Biochemist: What is the target, and where does the binder sit?

Structural biologist: It is a plasmid stabilization protein from Hyphomicrobiales, possibly just one domain of it. The site is a mostly helical face, with hydrophobic side chains among charged ones. A structure prediction model supplies every structure and outcome here, so nothing is measured.

Biochemist: The target sequence is: MPARVLFSGAARNDLNDIFDWIAAHAGPDRAIAYVRRIERQCLDLQSFPERGTRRDDVRPGLRTIGFERRVTIAFTVRDGAVVVLRILYAGRSLDQAFL

The starting binder, a nanobody numbered sequentially along its chain, is: DVQLVESGGGLVQAGGSLRLSCAASGFTGDGYFEYWGRQAPGKGREWVSGIWFFLDLYAYASSVKGRFTISRDNAKNTLYLQMNNLKPEDTALYYCVKKEPPDGHIEDFSNDRRYWGQGTQVTVSS

Co-folded model of the target and the binder:
């Protein structure tokens, strides 16, 4: 079986914030469509968990992938699982997300 | 077929409470998004509250946060909206919406089908 994909509490809050912002500005239908695409991208990590850019300079074991030039998905691999740590929208700082 | 039937609307004094129900049939699977919208007379539709079950994401429009609570009874396939401390500006036709991916295509999320109920009227007197 592919590796499990887990979402940290912070990543879940990040998704909720993304949803809230888009829903307020573009409506709930566009908001859920976008969040589902982010979710799909995160789940795809289970097939190839070693992909992405290594960011050990920020946090040991950290990797990132980009999504649609607006989202950075920050994750690590632990105990055979992909753990999505943060989902950063629209220029939010990776360094500040891990302070 | 997906059918949505709203109920629980009515006339209530400001400060009062109502509980809306949306009974659904024909929905399948995890990952569905369900929400309440409302439309006041002569105005556009307004987002109220929604649930995305995959990650237990619960969201509220700022105008109702802290006063309204969305919930679901999975056994009855029914979505609820508990509305407390109602204000005259909450007066509207309240409708539920469910989104379902196209048949057999979990990756085709851009073309999700949207299903609407007929709505239930909420009138809040001052």
């Amino acid at each position: 079986m592919p590796a499990r994909v887990l979402f940290s509490g912070a990543a879940r809050n990040d998704l909720n914030d993304i949803f809230d912002w888009i829903a307020a500005h573009a409506g709930p239908d566009r908001a859920i469509a976008y969040v589902r695409r982010i979710e799909r991208q995160c789940l795809d990590l289970q097939s190839f968990p070693e992909r992405g850019t290594r960011r050990d300079d920020v946090r040991p074991g950290l990797r990132t992938i980009g999504f649609e030039r607006r989202v950075t998905i920050a994750f690590t691999v632990r105990d055979g699982a992909v753990v999505v740590l943060r989902i950063l929208y629209a220029g939010r700082s990776l360094d500040q997300a891990f302070l | 077929d997906v059918q949505l039937v709203e109920s629980g609307g009515g006339l209530v004094q400001a400060g009062g409470s109502l509980r809306l129900s949306c009974a659904a049939s024909g929905f399948t699977g995890d990952g569905y998004f369900e929400y309440w919208g409302r439309q006041a007379p002569g105005k556009g539709r307004e987002w109220v509250s929604g649930i995305w079950f995959f990650l237990d994401l619960y969201a509220y429009a700022s105008s109702v946060k802290g006063r309204f609570t969305i919930s679901r009874d999975n056994a009855k396939n029914t979505l609820y909206l508990q509305m407390n401390n109602l204000k005259p500006e909450d007066t509207a036709l309240y409708y539920c919406v469910k989104k379902e991916p196209p048949d057999g295509h979990i990756e085709d999320f851009s073309n999700d089908r949207r299903y609407w109920g007929q709505g239930t009227q909420v009138t809040v007197s001052s």

What happens with F33Y, Y35R and P101L in the binder?

Structural biologist: Predicted binding is reduced. Originally, binder F33 lies against target F19, P28 and I32, binder Y35 meets target P28, and binder P101 grazes target R36. The variant cannot be placed reliably. Polar groups may suit that hydrophobic patch poorly, but no mutation is isolated.

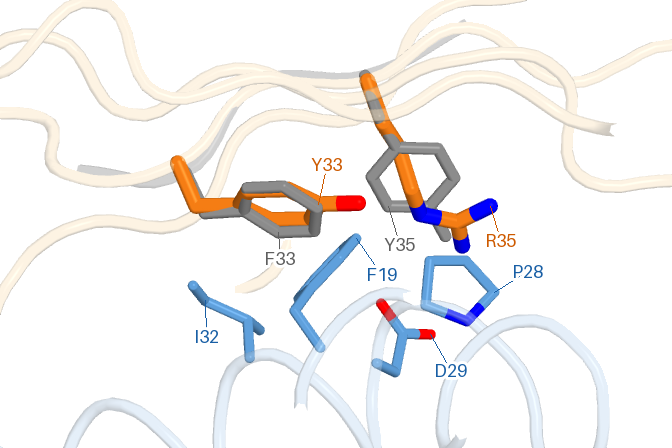
F33Y and Y35R on the earlier pose near target F19, P28, D29 and I32, with old side chains gray, new ones orange and target residues blue. These views use one predicted model apiece and draw its polar contacts as dashes; the discussion ignores those that don't recur across predictions.

Biochemist: And Y35T, D56Y and D112Q?

Structural biologist: These also reduce predicted binding, and leave the pose uncertain. Binder Y35 loses the ring that meets target P28, and binder D112 the charge that pairs with target R36. Binder D56 only brushes target R12 beforehand. Any of these changes could be responsible.

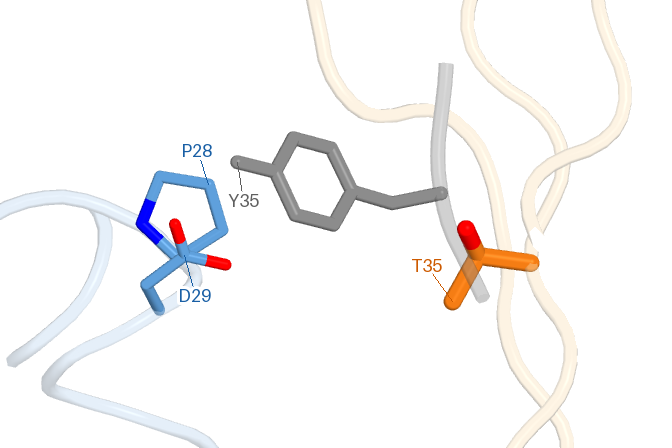
Y35T with target P28 and D29.

Biochemist: What about L57M with P101L?

Structural biologist: Predicted binding is improved, making this the running best. In CDR2, methionine keeps the leucine's contacts with target L15 and N16 and reaches R12. In CDR3, L101 rests against target I32 and R36, where proline hardly made contact. Binder W52 gains a hydrogen bond to target E39, and binder P102 a backbone one to target R36. Fuller packing seems to outweigh the salt bridges lost by binder K99 and D112.

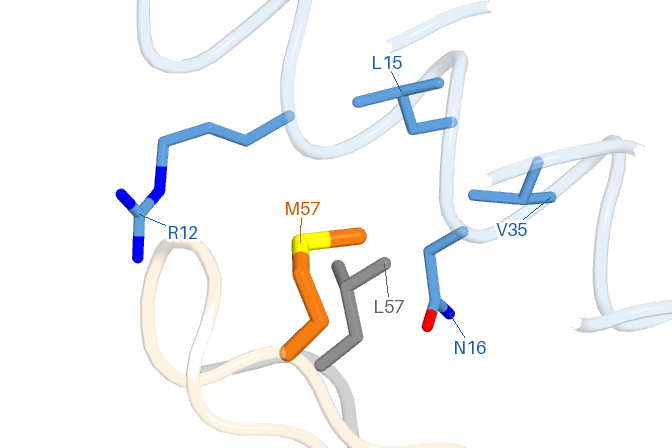
L57M beside target R12, L15, N16 and V35.

Biochemist: Building on that, L55F and H105R?

Structural biologist: The pair reduces predicted binding, with no dependable pose. In the running best, binder L55 sits against target F7 and R12, hydrogen-bonding to the latter through its backbone, while binder H105 skims target R40. Those contacts don't reveal which change matters.

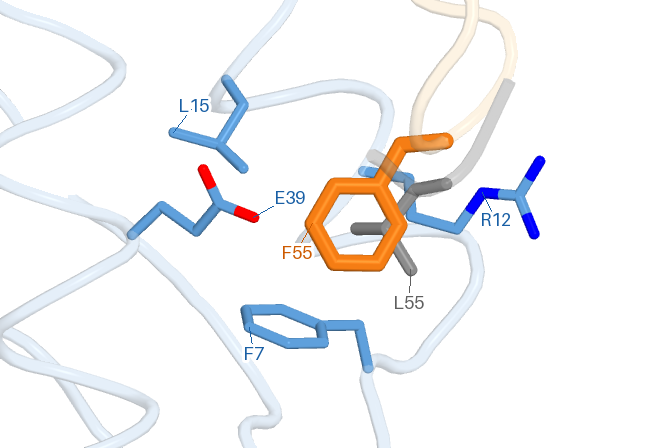
L55F with target F7, R12, L15 and E39.

Biochemist: How do F54R, Y58K and H105R fare?

Structural biologist: They improve predicted binding and all carry forward. Binder F54 covered target F7, E39 and L43; arginine instead forms a salt bridge with E39. Binder position 58 goes from a faint touch on target N16 to a backbone hydrogen bond. Binder R105 approaches target R40, an unfavorable pairing of like charges. The new salt bridge is a plausible benefit, though the credit can't be separated.

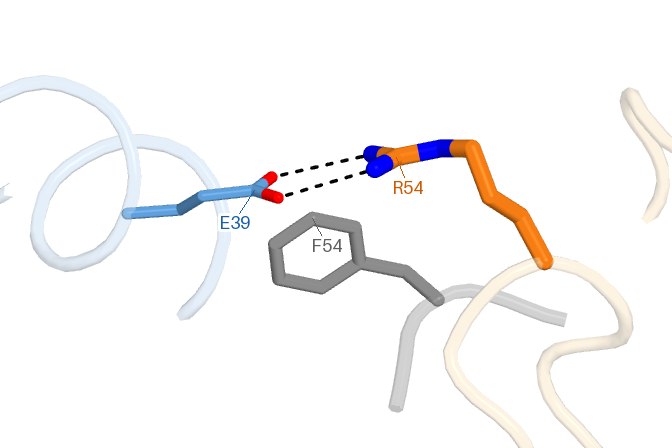
F54R and target E39, with the old binder laid onto the new pose.

Biochemist: What do W52F and F109N do?

Structural biologist: Predicted binding is reduced, and the pose moves. The smaller ring at binder 52 keeps target F19, I32 and V35 but loses R36. Binder F109 lay across target D29, I32 and A33, whereas asparagine scarcely reaches A33. Binder R54 also loses its salt bridge. Shrinking these aromatics probably removes surface that steadies the pose.

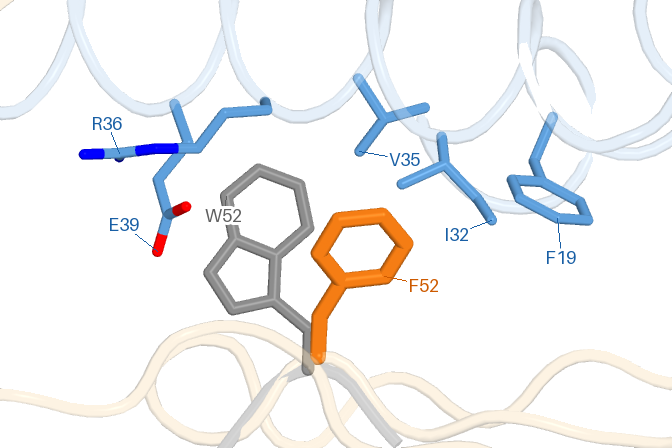
W52F among target F19, I32, V35, R36 and E39, with the old binder laid onto the new pose.

Biochemist: And M57L with L101V?

Structural biologist: Here predicted binding is improved, and this becomes the running best. The restored leucine meets target L15, N16, F19 and V35, just as methionine did. Valine keeps target I32 and adds R36. Binder D103 gains a salt bridge with target R36, and binder W52 regains its hydrogen bond to target E39. The compact valine may let CDR3 settle closer.

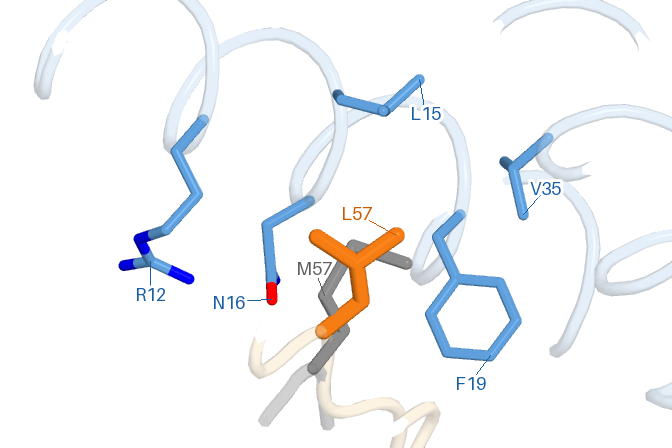
M57L among target R12, L15, N16, F19 and V35.

Biochemist: What comes of F33Y and L57V?

Structural biologist: Predicted binding is sharply reduced. Tyrosine retains target F19 and I32 but loses P28, and valine no longer reaches target V35, perhaps being too short. Binder Y60 loses its backbone hydrogen bond to target D20, and binder D103 its bridge to target R36.

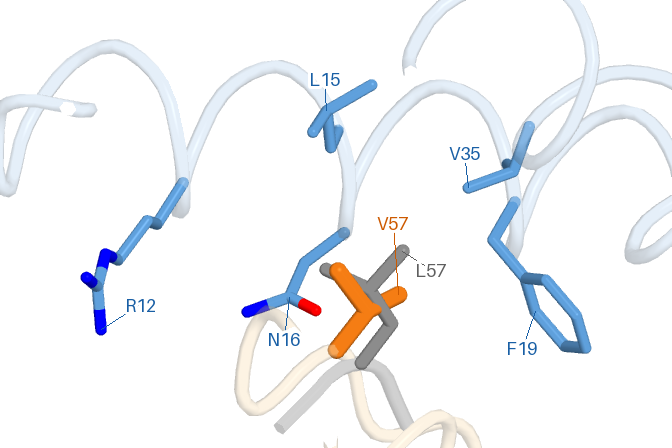
L57V near target R12, L15, N16, F19 and V35.

Biochemist: Suppose F33Y comes with E100D?

Structural biologist: Predicted binding is essentially unchanged, so the running best stays. Tyrosine again gives up target P28, while neither acid at binder 100 has a lasting contact. The extra hydroxyl seems tolerable, which points to L57V as the likelier cost in the previous variant.

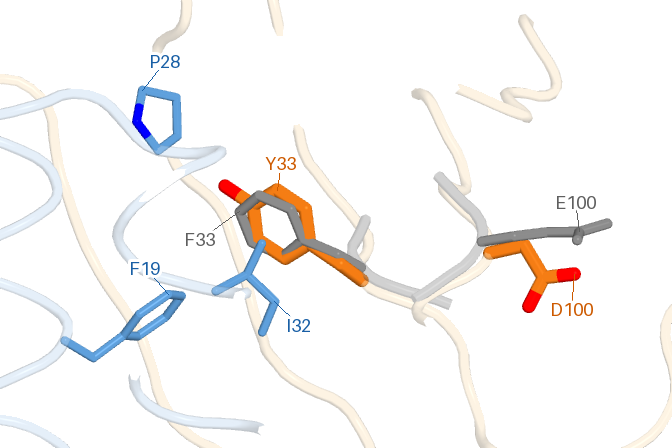
F33Y and E100D, with target F19, P28 and I32.

Biochemist: What about L55F, L57M and K99L?

Structural biologist: Together they greatly reduce predicted binding. Binder L55 touches target F7 and E39, but phenylalanine keeps only E39, and binder W52 loses its hydrogen bond there. Methionine matches the leucine's contacts. Binder 99 only grazes target D29 either way, although removing a positive charge near that acid could hurt.

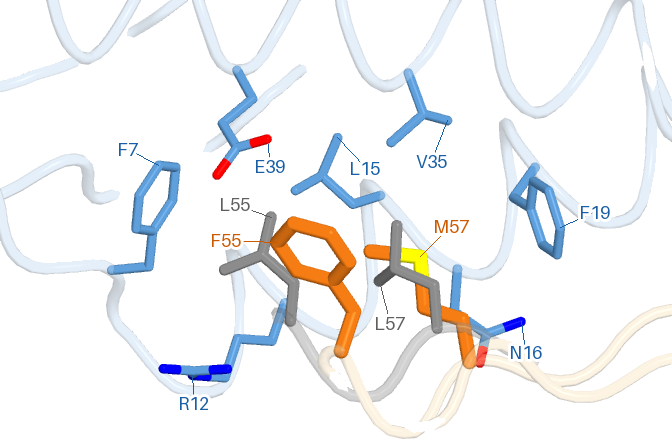
L57M and L55F with target F7, R12, L15, N16, F19, V35 and E39.

Biochemist: And L55R with L57N?

Structural biologist: Predicted binding is much reduced, and no trustworthy pose emerges. The binder's leucines cover a largely hydrophobic stretch including target F7, L15, F19 and V35. Charged or polar replacements would probably pay to shed water there without finding enough partners.

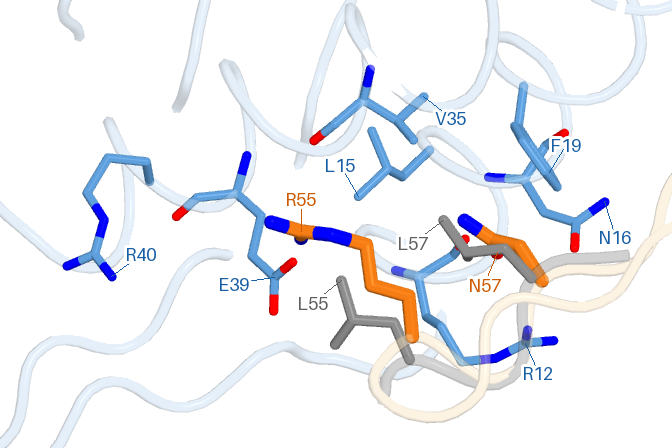
L55R and L57N on the earlier pose near target R12, L15, N16, F19, V35 and E39.

Biochemist: Moving to CDR3, V101F and D103Y?

Structural biologist: They reduce predicted binding substantially. Phenylalanine holds target R36 but loses I32. Binder D103 had salt bridges with target R36 and R40, plus a backbone hydrogen bond to R36; tyrosine merely brushes those arginines. Losing an acid between positive charges is a likely cost, though bulk at 101 may contribute.

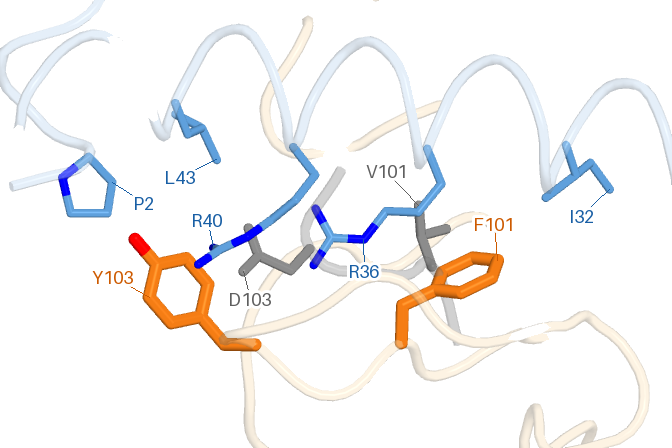
D103Y and V101F near target I32, R36, R40 and L43, with the old binder laid onto the new pose.

Biochemist: How about F53S, L55F and V101L?

Structural biologist: This leaves predicted binding roughly unchanged, and the running best stands. Binder 53 has no stable contact before or after, and leucine at 101 touches the same residues as valine. Binder F55 keeps target F7 and E39 and adds R12 and L15. That may offset losing the hydrogen bond from binder W52 and the bridge from binder D103 to target R36.

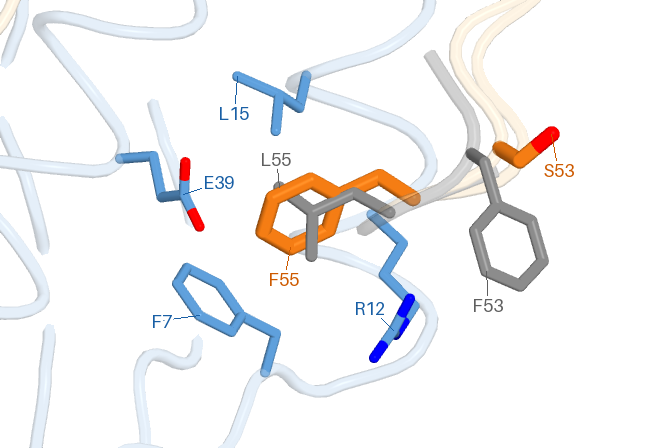
L55F and F53S, with target F7, R12, L15 and E39.

Biochemist: And G29S with L55F and V101L?

Structural biologist: That combination reduces predicted binding. Binder F55 adds target L15 but not R12, binder L101 keeps the valine's partners, and the same polar links disappear. Binder 29 stays out of steady contact, so the contacts don't clearly explain the difference from the previous variant.

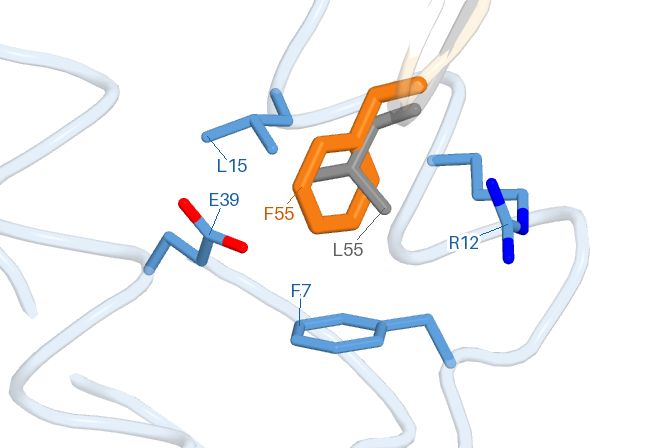
L55F beside target F7, R12, L15 and E39.

Biochemist: What follows from G50D and R105S?

Structural biologist: Predicted binding is heavily reduced. Binder G50 just touches target F19, and aspartate presses a charge against that ring. In the running best, binder R105 lies along target R40, despite their like charges, and forms a salt bridge with target D44; serine reaches neither. Either change could be costly.

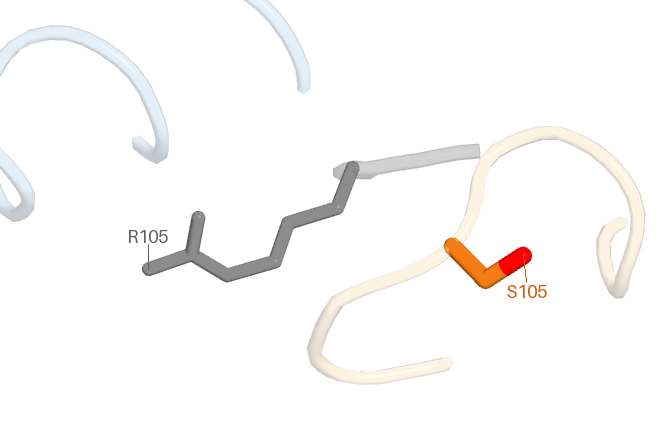
R105S, with the old binder laid onto the new pose and no target residue near enough to draw.

Biochemist: What about L55F, L57M and R113K?

Structural biologist: Predicted binding is reduced. Binder F55 loses target F7, binder M57 misses target V35, and binder 113 has no steady partner either way. Binder W52 loses its hydrogen bond to target E39, and binder D103 its bridge to target R40. Poorer CDR2 packing may be the cause.

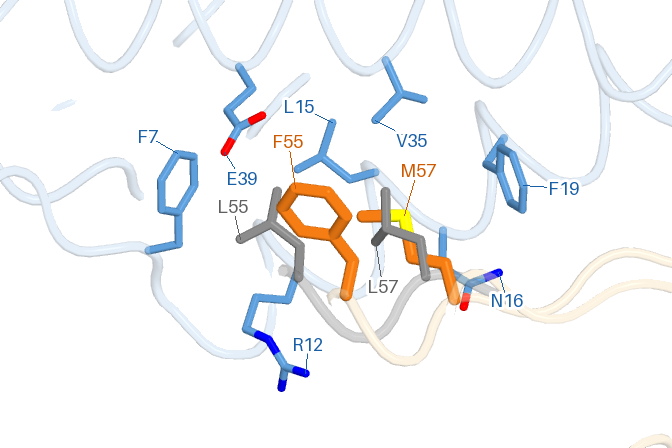
L57M and L55F near target F7, R12, L15, N16, F19, V35 and E39.

Biochemist: And L55Y with R114T?

Structural biologist: They reduce predicted binding by a wide margin. Tyrosine hydrogen-bonds to target E39 but leaves F7, while binder W52 loses its own bond to E39. Threonine abandons binder R114's salt bridge with target D29. The new bond apparently cannot make up for those losses.

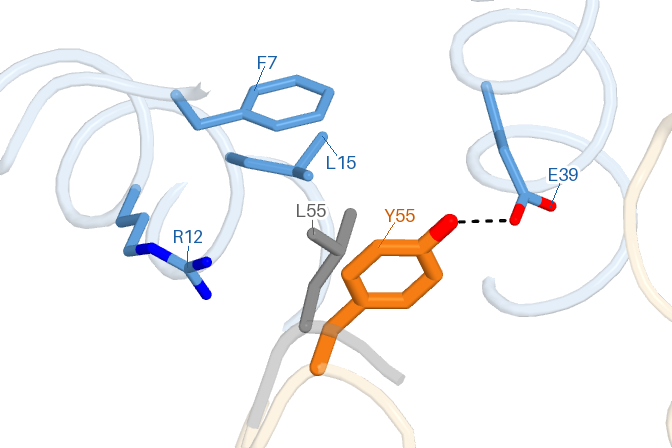
L55Y with target F7, R12, L15 and E39.

Biochemist: What happens with R54T, G104R and R114W?

Structural biologist: Predicted binding is strongly reduced, with no reliable placement. Binder R54 and R114 give up the charges that pair with target E39 and D29. Binder G104 lies near target R36, R37 and R40, where another arginine would probably be repelled.

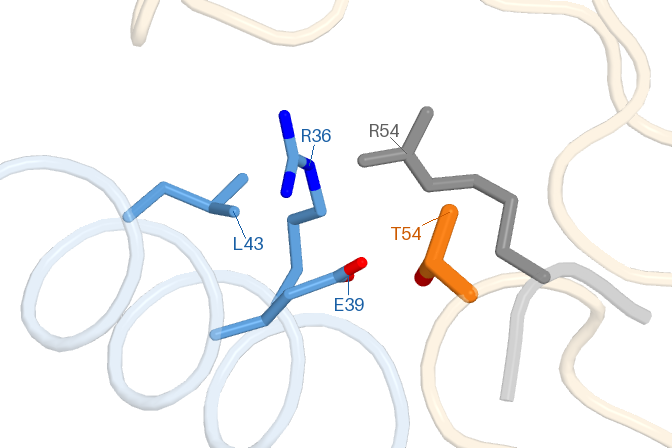
R54T on the earlier pose near target R36, E39 and L43.

Biochemist: Which design is best overall?

Structural biologist: The variant made with M57L and L101V. Its predicted binding is greatly improved over the start, with a confidently modelled interface. The net mutations are F54R, Y58K, P101V and H105R.

Its sequence is: DVQLVESGGGLVQAGGSLRLSCAASGFTGDGYFEYWGRQAPGKGREWVSGIWFRLDLKAYASSVKGRFTISRDNAKNTLYLQMNNLKPEDTALYYCVKKEVPDGRIEDFSNDRRYWGQGTQVTVSS

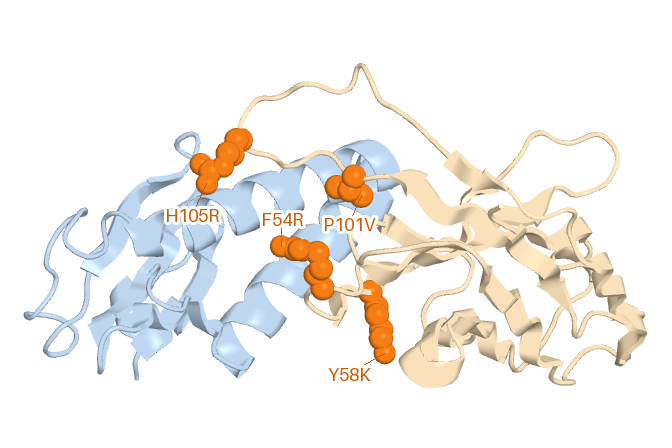
The final complex, with the target pale blue, the binder pale orange and side chains differing from the start as orange spheres.

Biochemist: So what does this target want from a binder?

Structural biologist: The predictions favor a hydrophobic center bordered by complementary charges. Aromatics at binder 33, 47 and 52 cover target F19, A23, P28 and I32, with W52 also hydrogen-bonding to target E39. Leucines at binder 55 and 57 suit target F7, L15 and V35, and a modest aliphatic residue at binder 101, preferably valine, fits target I32 and R36.

Around them, the favored pairings are binder R54 with target E39, binder D103 with target R36 and R40, binder R105 with target D44, and binder R114 with target D29. Binder K65 pairs with target D20, while the backbones of binder K58, Y60 and P102 add hydrogen bonds.

Since the mutations come in groups, the cautions are inferences. The predictions argue against removing those charges, shrinking the binder's aromatics at 52 and 109, shortening its L57, or putting polar side chains against the hydrophobic stretch. A ring at binder 55 at best breaks even in these variants.